User: Which surface of the target does this 90-residue minibinder cover? The target is a TetR family transcriptional regulator C-terminal domain-containing protein from Nonomuraea.

Target: MDLTSACMPDAIASAHAEADDERHTERVGPLLAAQDRSERAEGVELMLSELLPLDERRRDEATVWLEFTMAARTRPELQPLARESYDGMRTLVRRIVEGVARHGALRAGTEVETERLCALLDGLTVEGVLHPDRMTPSAMVLALRRHLETLAEPGL

Starting binder: MKDLIKFFRYRNKRIKALLDLVDLYFEAEDSGDFEAFKEVFKAFEKFFSDPEERLWSAAIDDDDDDDDDIEEEFEKFMAEIEFYEAKFRR

Model: It covers a mostly helical face. The binder's first helix runs from the target's F68 and L81, past M47 and L92, to H103, while its second and third helices lie near the target's L46, E50 and E61. All structures and effects here are a model's predictions, plausible but unverified by measurement.

User: Is binding better after F34->L in the binder, or not?

Model: Not better; it's predicted to be unchanged. F34, in the second helix, has no stable contact in the starting design, and leucine only grazes the target's E39. The pose moves, but the starting design remains the running best.

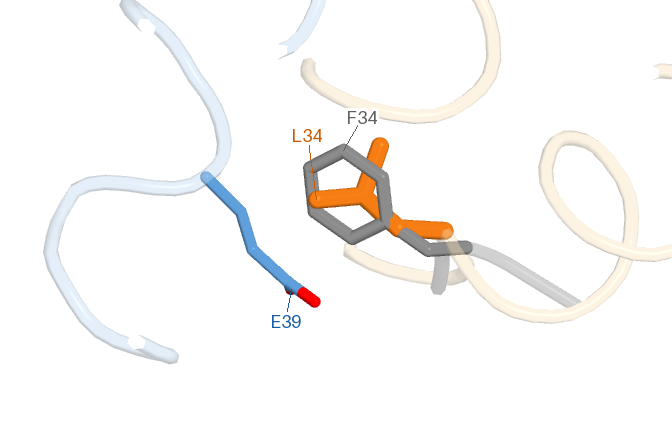
The binder's F34->L near the target's E39, with the old side chain gray, the new one orange and target residues blue. Dashes in these pictures mark polar contacts in a single prediction; only those that persist from model to model count as bonds in the text.

User: Does the S49->G mutant still hold onto the target as well as before?

Model: Yes, and even better, the model predicts. The loop serine hydrogen-bonds to the target's E50 and, through a backbone bond, to R57. Glycine keeps neither bond, so local contacts don't explain the gain. Its flexibility may let the helices settle differently: the pose shifts, and the binder's L4 reaches the target's V64. This mutant becomes the running best.

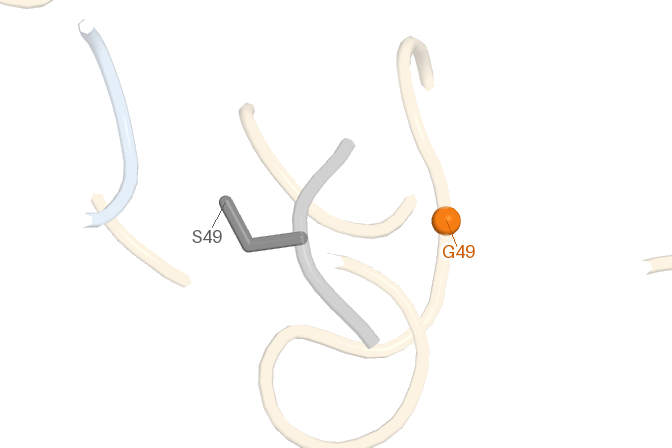
The binder's S49->G, with no target residue close enough to draw.

User: Is the L4->F mutant a stronger binder than the running best?

Model: No, it's predicted to be equivalent. Early in the first helix, leucine rests against the target's V64, E67 and F68. Phenylalanine retains only F68, so either hydrophobic side chain seems adequate. L4 stays.

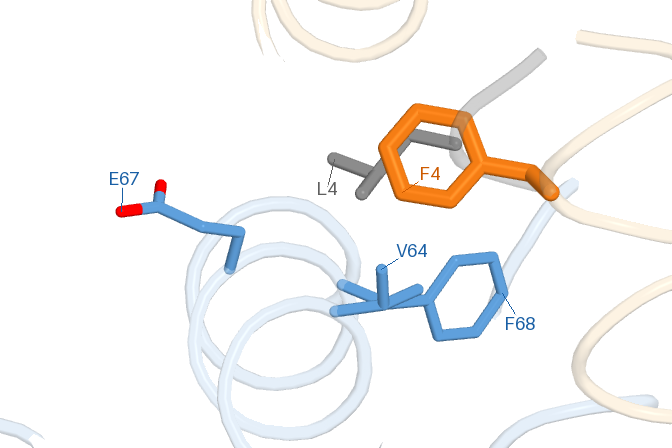
The binder's L4->F beside the target's V64, E67 and F68.

User: How would binding shift if the binder took on A58->N?

Model: It would likely weaken, according to the model. This third-helix alanine nestles against the target's L54, whereas asparagine finds no lasting contact and the pose changes. A larger, polar group probably suits that nonpolar spot poorly, so A58 stays.

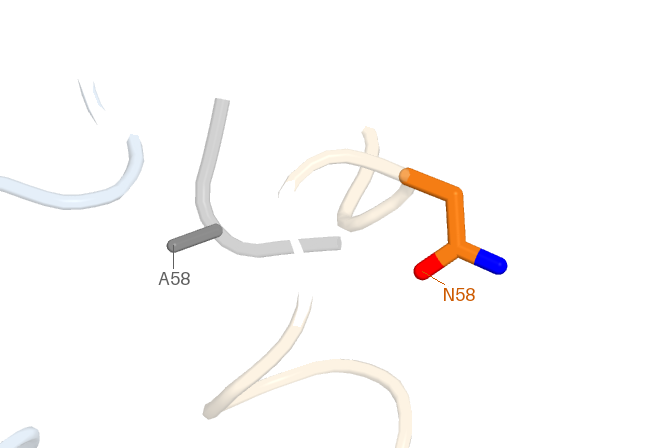
The binder's A58->N, with no target residue near enough to show.

User: Is the E29->M mutant a stronger binder?

Model: Yes, it's predicted to be stronger. Near the end of the first helix, glutamate leans on the target's H103. Methionine keeps that contact and adds the target's R40. Its flexible, uncharged side chain may fit well against the histidine ring and the nonpolar part of the arginine. The running best now carries S49->G and E29->M.

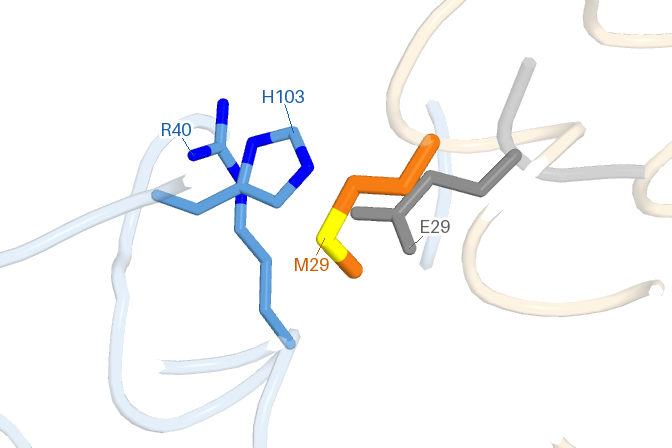
The binder's E29->M with the target's R40 and H103.

User: Does F8->M reduce the binder's affinity for the target?

Model: No, predicted affinity seems steady. The first-helix phenylalanine sits among the target's V64, W65, F68, L81, A82 and S85. Methionine loses A82 and S85 but still reaches the large hydrophobic residues, which may be enough. With no gain, F8 stays.

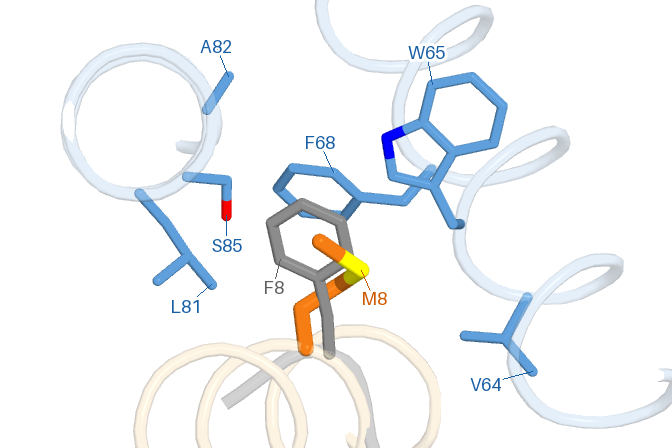
The binder's F8->M among the target's V64, W65, F68, L81, A82 and S85.

User: Is binding better after E53->P, or not?

Model: It's predicted to be worse. Neither residue has a consistent target contact, so the cause is probably indirect. Proline lacks the backbone hydrogen-bond donor that helices use and may distort the third helix. The pose shifts, and the mutation is dropped.

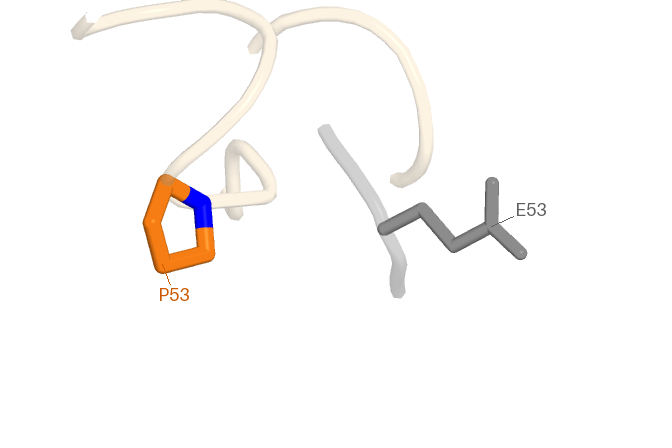
The binder's E53->P, with no target residue within drawing range.

User: Does the Y25->F mutant hold onto the target as well as before?

Model: No, in the model it holds on less well. The first-helix tyrosine lies against the target's G43 and M47 and hydrogen-bonds to the backbone of R40. Phenylalanine touches the same residues but lacks the hydroxyl, suggesting that the bond helps position this helix. Y25 stays.

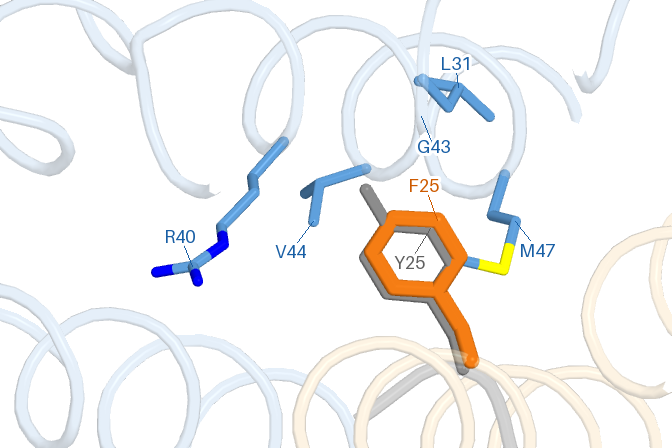
The binder's Y25->F near the target's R40, G43 and M47.

User: Is the F41->M mutant a stronger binder than the running best?

Model: No, it's predicted to be much weaker. From the second helix, phenylalanine presses on the target's V28 and L46. Methionine meets only G43, and the binder moves, loosening first-helix contacts too. This site seems to need the broad, rigid ring, so F41 stays.

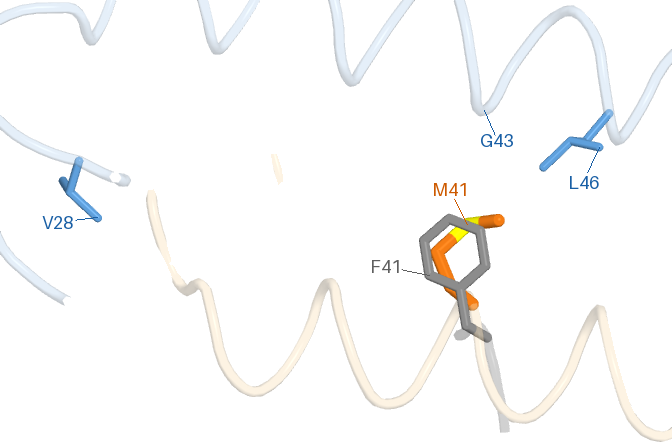
The binder's F41->M with the target's V28, G43 and L46.

User: How would binding shift with K13->E?

Model: It would probably not shift, going by the prediction. This first-helix lysine only brushes the target's L3 and T4. Glutamate ends up near the target's E84, a like charge, at no evident cost, perhaps because the position is peripheral. K13 stays.

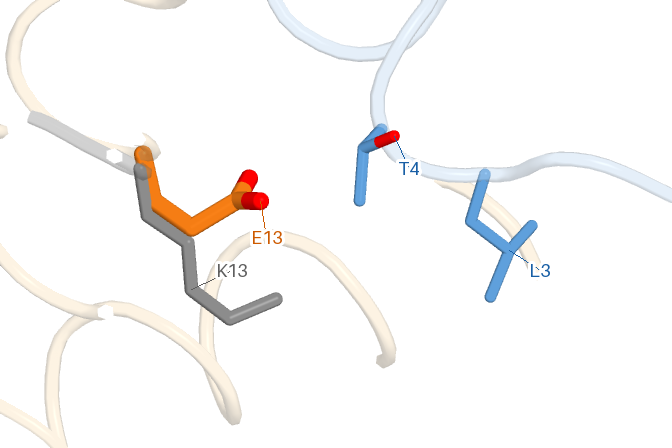
The binder's K13->E near the target's L3 and T4.

User: Is the L55->G mutant a stronger binder?

Model: No, it's a far weaker binder in the model. The third-helix leucine fits against the target's L46 and V141, while glycine scarcely reaches the target's L54 and R58. Removing the side chain likely leaves a hydrophobic gap, and glycine may also loosen the helix. L55 stays.

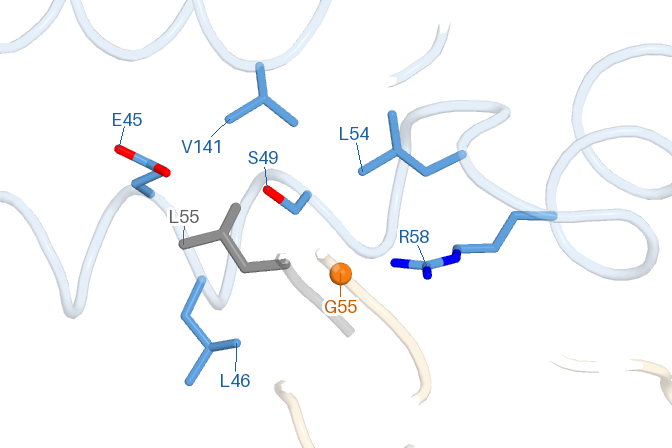
The binder's L55->G amid the target's L46, L54, R58 and V141.

User: Does R54->E reduce the binder's affinity?

Model: Yes, predicted affinity seems to fall sharply. This third-helix arginine forms salt bridges with the target's E50 and D55, plus a backbone hydrogen bond with the target's R58, despite their like charges. Glutamate keeps none of these, and the pose changes. The acidic patch probably repels it, so R54 stays.

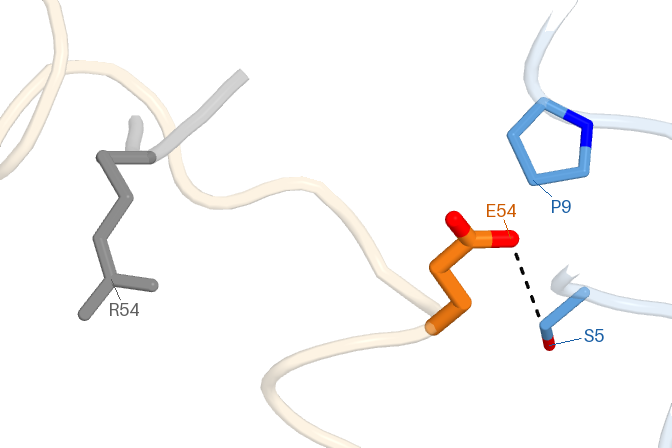
The binder's R54->E, with the target's S5 and P9 drawn.

User: Is binding better after L18->M, or not?

Model: It's predicted to be much worse. Midway along the first helix, leucine sits among the target's M47, E50, L51 and L92. Methionine loses L51, and the pose shifts, costing contacts farther along the helix. The pocket seems to prefer leucine's branched shape, so L18 stays.

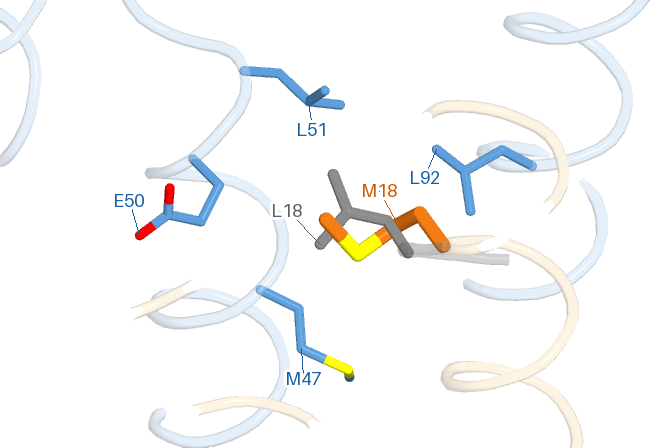
The binder's L18->M among the target's M47, E50, L51 and L92.

User: Does the K42->V mutant still hold on as well as before?

Model: Yes, just as well, by prediction. The second-helix lysine forms a salt bridge with the target's D21, hydrogen-bonds to the backbone of A15 and touches H24. Valine gives all that up. The contacts don't explain this tolerance, though exposed polar pairs often add little. K42 stays.

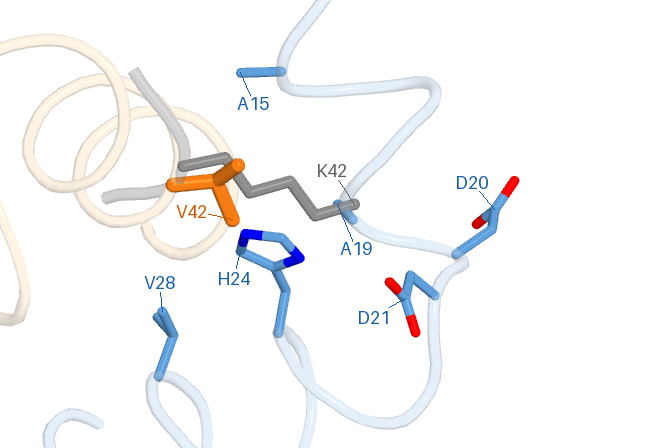
The binder's K42->V near the target's A15, D21 and H24.

User: Is the E45->Q mutant a stronger binder than the running best?

Model: No, it's expected to be weaker. In the running best, this second-helix glutamate pairs with the target's R23 and hydrogen-bonds to H24. Glutamine instead bonds to the target's E50 in an altered pose. The negative charge probably helps hold the helix in place, so the binder keeps E45.

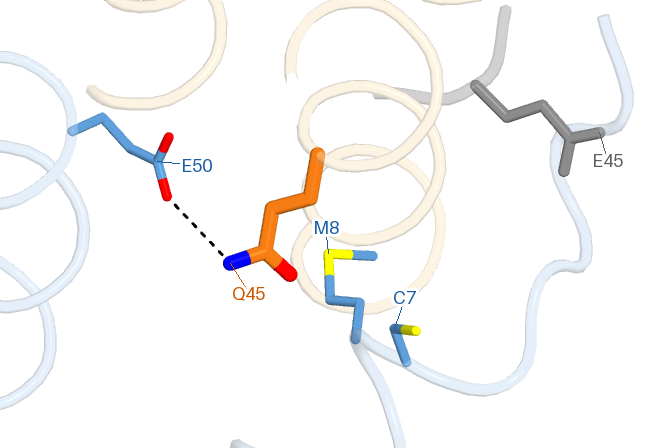
The binder's E45->Q with the target's C7, M8 and E50.

User: How would binding shift if the binder took on F7->M?

Model: The model suggests it would stay about level. Both side chains reach from the first helix to the target's V64, so a ring seems unnecessary there. The pose moves somewhat, and F7 stays.

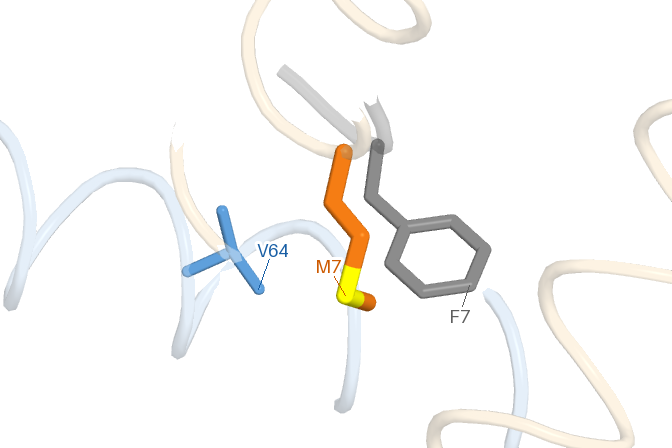
The binder's F7->M beside the target's V64.

User: Which design comes out best overall?

Model: The one carrying S49->G and E29->M. It is predicted to bind better than the start, with a confidently modelled interface.

Its sequence: MKDLIKFFRYRNKRIKALLDLVDLYFEAMDSGDFEAFKEVFKAFEKFFGDPEERLWSAAIDDDDDDDDDIEEEFEKFMAEIEFYEAKFRR

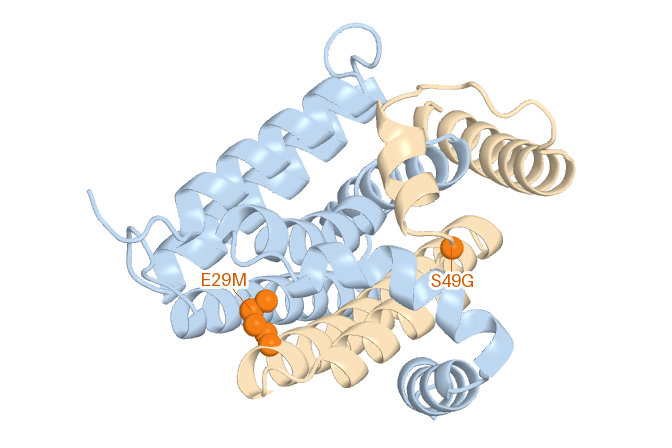
The whole final complex, with the target pale blue, the binder pale orange and the side chains that differ from the start as orange spheres.

User: So what does this target want from a binder?

Model: The predictions favor well-fitted hydrophobic side chains at the binder's main anchors: leucine at 18 against the target's M47, L51 and L92, phenylalanine at 41 against V28 and L46, and leucine at 55 against L46 and V141. They also favor a small alanine at 58, methionine at 29 and glycine in the loop at 49.

Among polar groups, they favor arginine at 54 for the target's E50 and D55, glutamate at 45 for R23 and H24, and the tyrosine hydroxyl at 25 for the R40 backbone. Binder positions 4, 7 and 8 accept the hydrophobic swaps tried, and 13, 34 and 42 also appear tolerant.

The changes to avoid, on these predictions, are above all methionine at 18 or 41, glycine at 55 and a negative charge at 54. Proline at 53, asparagine at 58, and loss of the hydroxyl at 25 or the charge at 45 are disfavored too.